The target is pilin from Moraxella nonliquefaciens: VSEAFTLADGLKTSISTNRQNGRCFAEGKDTATDGIDKITGKYGTAEIVQGGTTNTADSLVCGIHYKFGTTGVSDKLIGKTITLKADEVAGKLVLEKIDTNDTTVENKYLPSAFKKASS

The starting design is a 79-residue minibinder: PSEKEIVEELRALIEFLEEIKEKIANGEVDEEEKQAIQMIRFILRPYFEGMKNYSPKIKKEVERFEKVDAKIEKLLASQ

Structure prediction before any mutation:
């Protein structure tokens, strides 16, 4: 429960333009903290990812990255990833590469709200 | 972004989840789809939770999400 709130705080920074920490990660850290910014579920791990320039509200890019694990995971999904930017201009999550984090989960498994408008 | 734009985005995500709920209820999802749905729900929970105190209108949409998400969980548990 508290772990979910910490992950939500990271995303809120991108949506609400809250710059109290100047980072996407909890407590103003430069990296994701296990159990706080990295939460492991049954099939994989979600983590906060950060791009752009830290301490600069106009440049900071925050998002979420999910990677499927292996145990109990279907062959078609093992190791597949999704990366979503919290887009403050559009006010929504968008499929977008952040730094080196990209999306390899097939588009047919993703909500249309995440998909980019053009092919 | 405006409160209206945020509400519209949240409603689009909730609508997607309603469609997923119906597919699950009708037995129209396979194992890969179930695991992808769990991934999506795992991402959306903190997203919606992080926004709920932004305004009363957004909180209302968060509560709608919570209800749909709970129904999806119940359906998946019954399979």
């Amino acid at each position: 429960v508290s772990e979910a709130f910490t992950l939500a705080d990271g995303l809120k920074t991108s949506i609400s333009t809250n710059r109290q920490n100047g980072r996407c990660f909890a407590e103003g850290k430069d990296t994701a903290t296990d159990g706080i910014d990295k939460i492991t579920g049954k099939y994989g791990t979600a983590e906060i990812v950060q791009g752009g320039t830290t301490n600069t509200a106009d440049s900071l890019v925050c998002g979420i990255h999910y990677k499927f694990g292996t145990t109990g995971v279907s062959d078609k999904l093992i190791g597949k990833t999704i990366t979503l930017k919290a887009d403050e201009v559009a006010g929504k999550l968008v499929l977008e590469k952040i730094d080196t984090n990209d999306t390899t989960v097939e588009n047919k498994y993703l909500p249309s709200a995440f998909k980019k408008a053009s092919s | 972004p405006s409160e209206k734009e945020i509400v519209e985005e949240l409603r689009a995500l909730i609508e997607f989840l309603e469609e997923i709920k119906e597919k699950i209820a009708n037995g129209e999802v396979d194992e890969e789809e179930k695991q992808a749905i769990q991934m999506i729900r795992f991402i959306l929970r903190p997203y919606f939770e992080g926004m709920k105190n932004y305004s009363p209108k957004i909180k209302k949409e968060v509560e709608r999400f919570e209800k749909v998400d709970a129904k999806i969980e119940k359906l998946l548990a019954s399979q």

The site is a hydrophobic face of the pilin, where the strand residues Ile64, Tyr66, Phe68 and Leu84 are bordered by Tyr43, Tyr109, Pro111 and Phe114. The binder's second helix lays Met39, Phe42 and Ile43 on the strands, while its first helix meets the border. All structures and outcomes here are computed, and none has been checked by experiment. Each mutant derives from the best binder so far, called the parent.

With glutamate in place of Gln35 and histidine in place of Met39, predicted binding is far weaker. In the parent, Gln35 hydrogen-bonds to the target backbone at Gly72 and Ser74, and Met39 rests on the target's Tyr66 and Phe68. The mutant cannot be placed reliably, perhaps because glutamate lacks the amide donor and histidine is more polar than methionine.

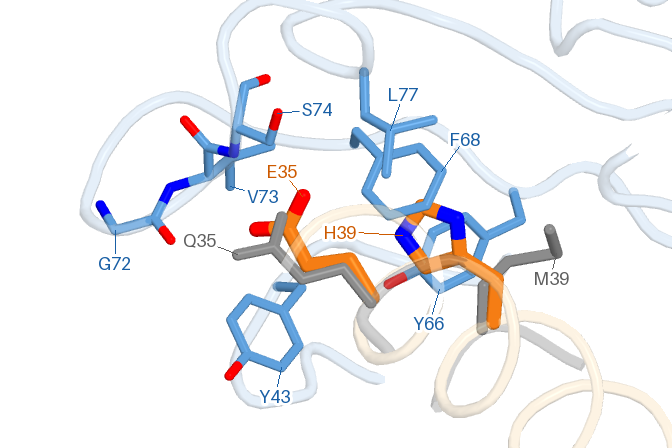
Gln35Glu and Met39His on the parent's pose, with old side chains gray, new ones orange and target residues, including Tyr66, Phe68 and Ser74, blue. Each close-up shows one of several predicted models, with close polar atoms joined by dashes; the description keeps to bonds found in a majority of the models.

Glutamate in place of Gln38, with isoleucine in place of Pro46, raises predicted affinity, and both are kept. Position 38 stays against the target's Tyr43, while position 46 trades the target's Leu7 and Ala8 for Leu11 and Ile64. Removing proline may also steady the second helix, though neither mutation is tested alone.

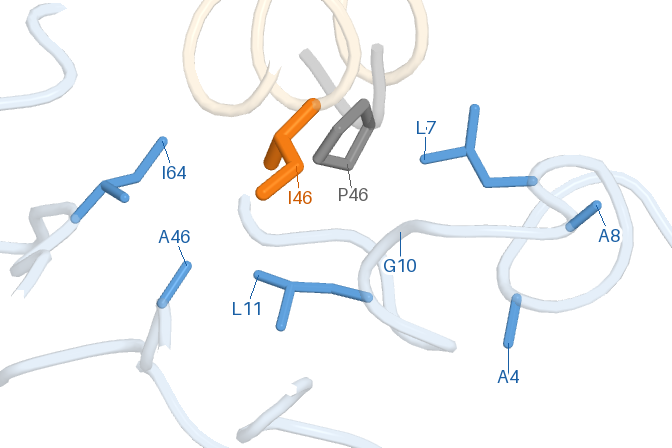
Pro46Ile among target residues Leu7, Ala8, Leu11 and Ile64.

Methionine in place of Phe42 and leucine in place of Tyr47 are together predicted to be harmful. Position 42 loses the target's Ile39 and Ala46. Leu47 finds new hydrophobic partners but cannot make tyrosine's hydrogen bond to the target's Gly91 backbone. The binder shifts, suggesting that one or both rings help to seat it.

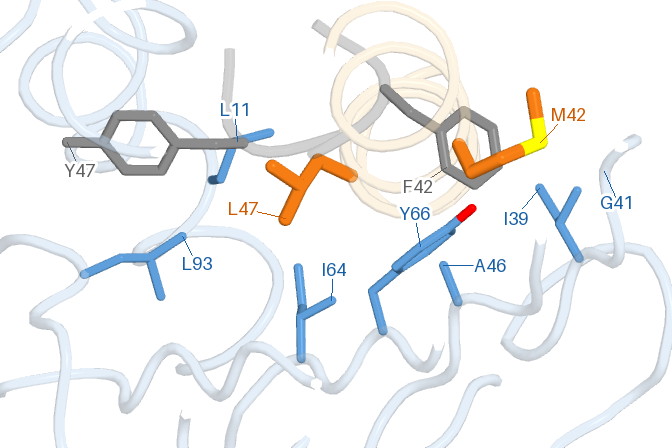
Phe42Met and Tyr47Leu with target residues Ile39, Tyr66 and Leu93.

Arginine in place of Ile43, with threonine in place of Tyr47, lowers predicted affinity sharply. No dependable pose emerges. The parent's Ile43 lies against the target's Tyr66, Ile82 and Leu84, where a charge would probably be costly to bury, and threonine may be too short to reach the target's Gly91 and Leu93.

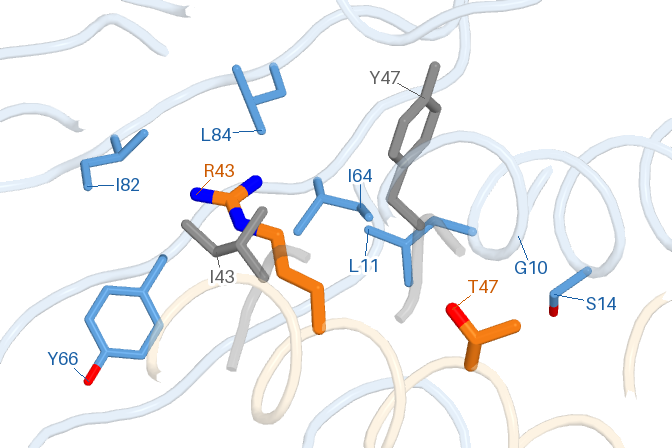
Ile43Arg and Tyr47Thr with target residues Tyr66, Ile82 and Leu84.

Glutamine in place of Glu9, on the first helix, strengthens predicted binding, and this mutant becomes the parent. The side chain still lies along the target's Lys92 but now hydrogen-bonds to the target backbone at Leu93 and Ala113. An amide can donate to backbone carbonyls whereas a carboxylate cannot, which probably explains the gain.

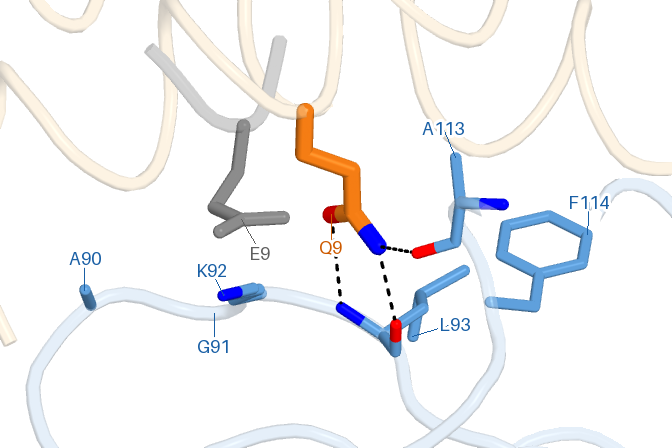
Glu9Gln beside target residues Lys92, Leu93 and Ala113.

For tyrosine in place of Leu13 and glutamate in place of Ala36, predicted binding is much weaker. The parent's Leu13 nestles among the target's Pro111, Ala113 and Phe114, and Ala36 sits on the target's Tyr109. The binder moves and neither replacement holds a lasting contact, as if the added bulk or polarity cannot be accommodated.

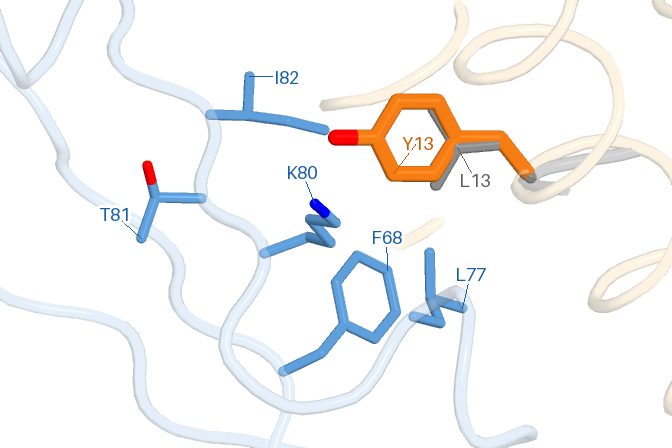
Leu13Tyr, with the parent laid onto the mutant's pose, near target residues Phe68, Leu77 and Ile82.

Leucine in place of Glu38 and isoleucine in place of Tyr47 are jointly predicted to be very harmful. In the parent, Glu38 touches the target's Tyr43, and Tyr47 the target's Lys92 and Leu93. Losing the long aromatic side chain may matter, but without a trustworthy pose the cause stays open.

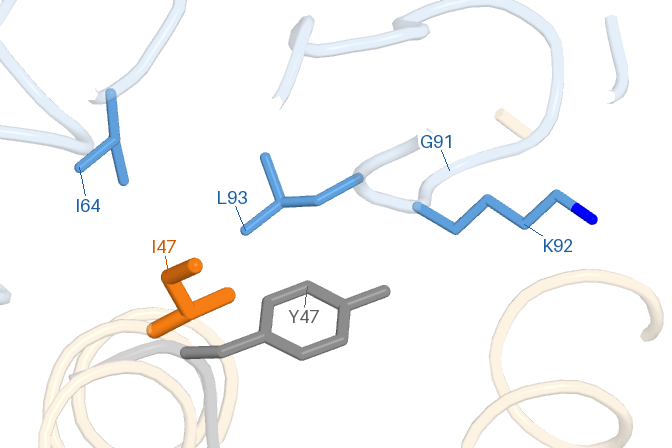
Tyr47Ile with target residues Ile64, Gly91, Lys92 and Leu93.

Alanine in place of Leu13, with lysine in place of Gln35, gives far lower predicted affinity and no settled pose. Alanine presumably leaves a gap beside the target's Pro111 and Phe114, while lysine is unlikely to reproduce the amide's hydrogen bonds to the target loop at Gly72 and Ser74.

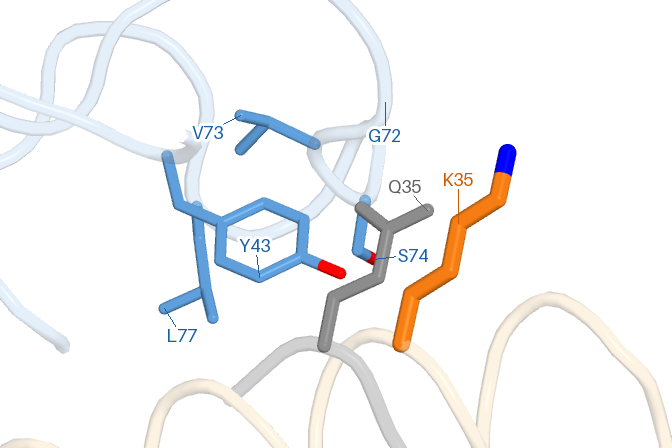
Gln35Lys beside target residues Tyr43, Gly72 and Ser74.

A mutant with glutamate in place of Ala12, valine in place of Leu44 and leucine in place of Met51 has higher predicted affinity, and all three carry forward. Glu12 rests on the target's Ala113, which alanine only grazed. Val44 largely withdraws from the target's Phe114, and position 51, already marginal, has no steady partner. Elsewhere, the binder's Glu5 gains a salt bridge to the target's Lys92. No single mutation can be credited.

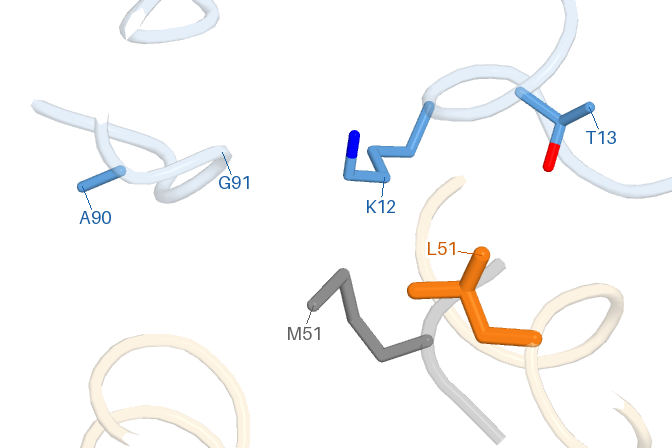
Met51Leu with target residues Lys12, Thr13, Ala90 and Gly91.

Leucine in place of Glu32, with alanine in place of Gly50, weakens predicted binding. Leu32 keeps the same neighbours but forfeits a salt bridge to the target's Lys76 and a hydrogen bond to its Tyr109. A new contact between Ala50 and the target's Lys12 apparently does not compensate.

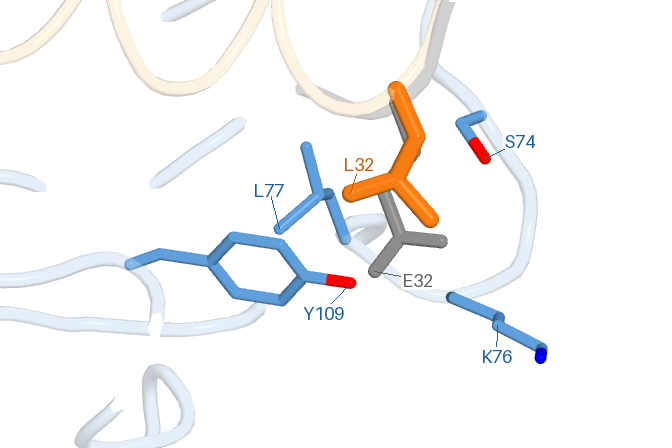
Glu32Leu among target residues Lys76, Leu77 and Tyr109.

Arginine in place of Ala36 is predicted to be harmful. It stays against the target's Tyr109 and adds a hydrogen bond to that residue's backbone, but the binder's Glu33 and Met39 lose the target's Tyr109 and Val105, respectively. The long side chain seems to win its bond at the expense of nearby packing.

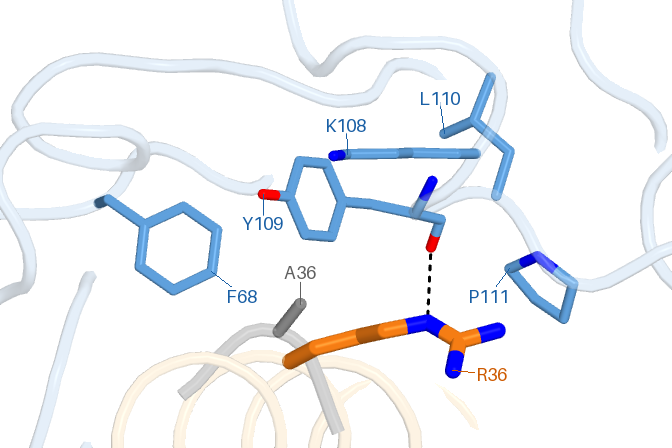
Ala36Arg with target residues Phe68, Tyr109 and Pro111.

With asparagine in place of Glu32 and isoleucine in place of Met39, predicted affinity is much lower. Asn32 hydrogen-bonds to the target's Ser74 but has no charge to pair with its Lys76, and Ile39 misses the target's Val105. The pose shifts, taking the binder's Phe42 and Ile43 off the target's Tyr66. A branched side chain may fit here less well than flexible methionine.

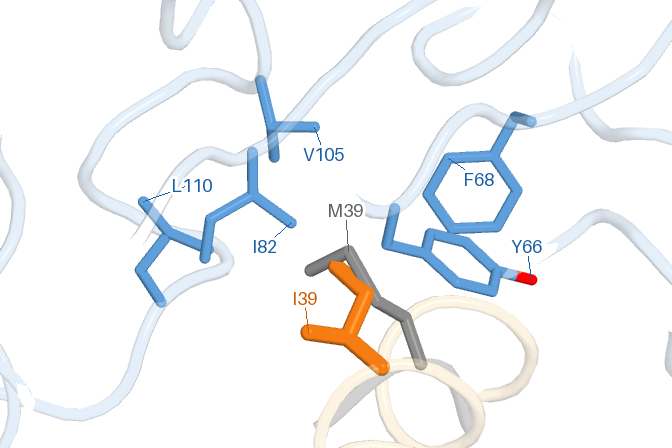
Met39Ile among target residues Tyr66, Phe68, Ile82 and Val105.

Glutamate in place of Gln9 and methionine in place of Ala36 make predicted binding far weaker. Met36 reaches beyond the target's Tyr109 to its Phe68, Leu77 and Val105, yet the binder is displaced. Position 9 loses its hydrogen bonds and the binder's Glu5 its salt bridge, so richer local packing accompanies a poorer interface overall.

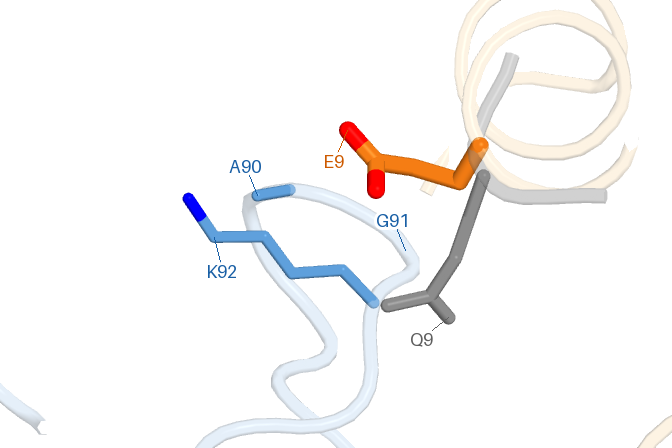
Gln9Glu, with the parent laid onto the mutant's pose, near target residues Ala90, Gly91 and Lys92.

Histidine in place of Gln35, with valine in place of Phe48, is predicted to be very harmful. His35 keeps the hydrogen bond to the target's Ser74 backbone but not that to Gly72, and position 48 gives up a faint contact with the target's Leu93. These modest changes do not readily explain so large a loss.

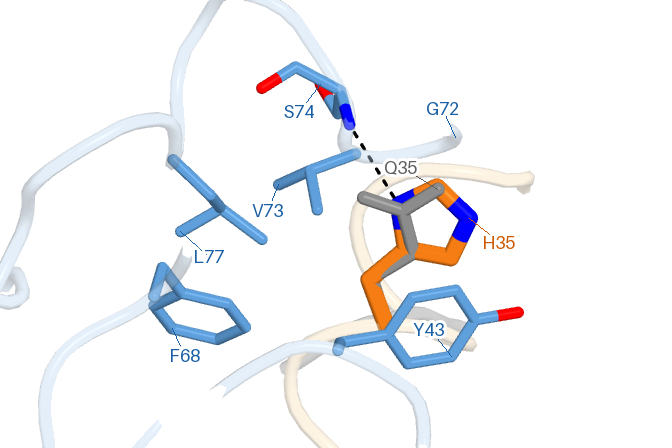
Gln35His beside target residues Tyr43, Gly72, Ser74 and Leu77.

For isoleucine in place of Leu13 and glutamate in place of Phe42, predicted affinity falls steeply. Ile13 retains only the target's Phe114. Glu42 hydrogen-bonds to the target's Lys42 backbone but abandons its Ile39, Thr40, Ala46 and Tyr66, probably a poor exchange for a well-packed ring.

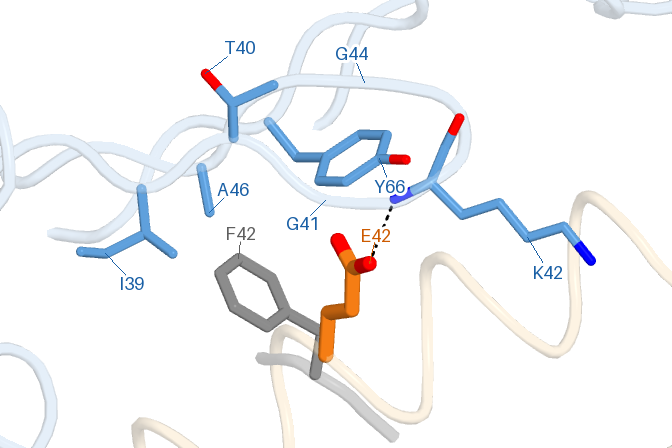
Phe42Glu among target residues Ile39, Gly41, Lys42 and Tyr66.

Methionine in place of Ile6, valine in place of Phe16 and arginine in place of Gln35 greatly weaken predicted binding, leaving the pose uncertain. The parent's Ile6 only brushes the target, so likelier causes are the removal of the ring lying on the target's Pro111 or of the amide bonded to its Gly72 and Ser74.

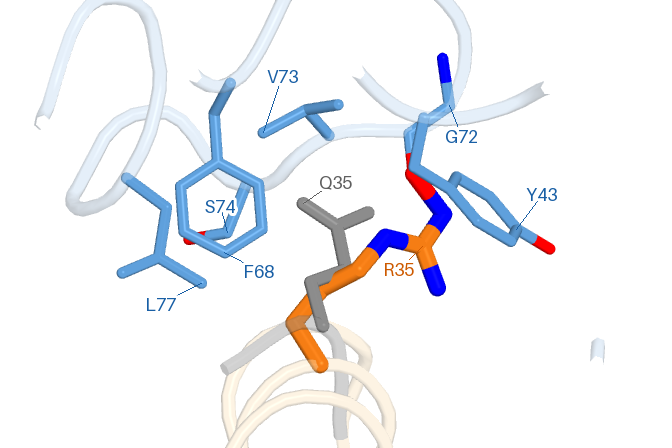
Gln35Arg beside target residues Tyr43, Gly72 and Ser74.

Glutamate in place of both Gln9 and Ala36 gives much lower predicted affinity, with no convincing pose. The pair removes a hydrogen-bond donor that serves the target's Leu93 and Ala113, and brings a charge toward its Tyr109. Either could contribute.

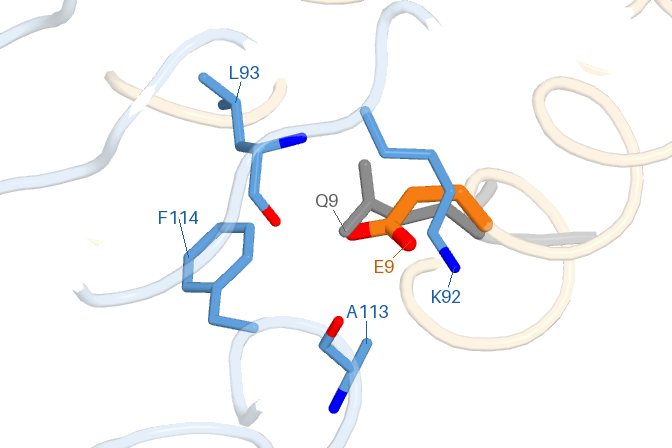
Gln9Glu on the parent's pose, with target residues Lys92, Leu93 and Ala113.

Glutamate in place of Ala36, on its own, is predicted to be very harmful. The binder again cannot be placed with confidence, so this mutation could suffice to explain the earlier pairs containing it. Since the larger arginine does less damage, the carboxylate probably adds a penalty beyond crowding against the target's Tyr109.

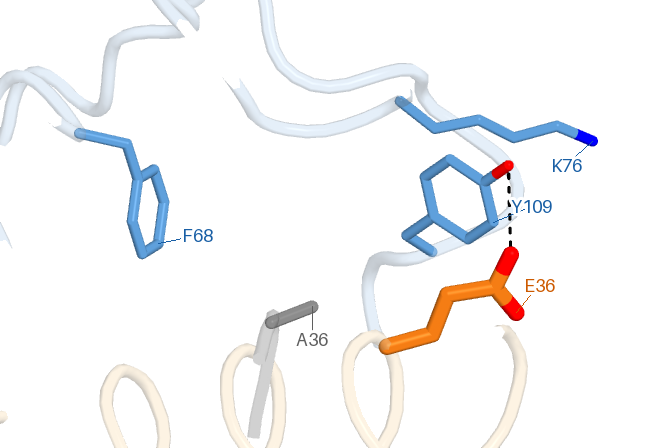
Ala36Glu with target residues Phe68, Lys76 and Tyr109.

The best design carries the new residues Gln9, Glu12, Glu38, Val44, Ile46 and Leu51. Its interface is confidently modelled, and its predicted binding is far stronger than that of the starting design. Its sequence is: PSEKEIVEQLRELIEFLEEIKEKIANGEVDEEEKQAIEMIRFIVRIYFEGLKNYSPKIKKEVERFEKVDAKIEKLLASQ

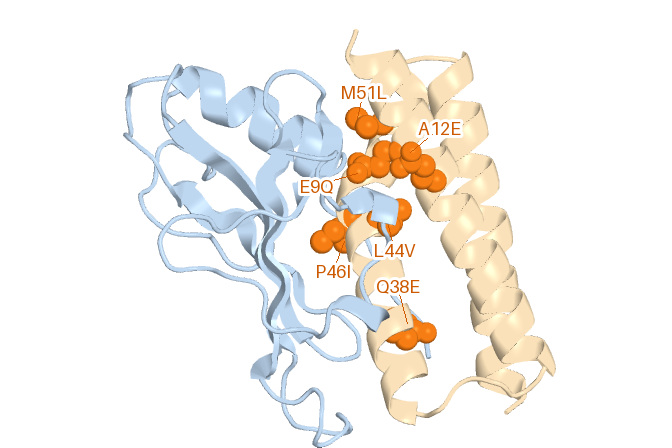
The final complex, with the target pale blue, the binder pale orange and side chains that differ from the start as orange spheres.

Against this pilin, the predictions favor a hydrophobic stripe along the binder's second helix. Flexible Met39 covers the target's Tyr66, Phe68, Ile82 and Val105, aromatic Phe42 spans the target's Ile39 and Tyr66, and aliphatic Ile43 meets the target's Tyr66 and Leu84. The binder's Ile46 extends the stripe, and its Tyr47 combines packing with a hydrogen bond. On the first helix, Leu13 and Phe16 cover the patch around the target's Pro111. Evidence for these positions comes from combined mutations, so their individual shares are uncertain.

Around this core, the favored polar groups have specific partners: amides at binder positions 9 and 35 for the target backbone, and carboxylates at 5 and 32 for the target's Lys92 and Lys76. Single mutations support glutamine at 9 and small alanine at 36 most directly. The predictions argue against bulk or charge at 36, charge within the stripe, loss of the rings at 42 and 47, and replacement of the binder's Leu13 or Gln35. A new contact is not expected to help if it unseats those around it.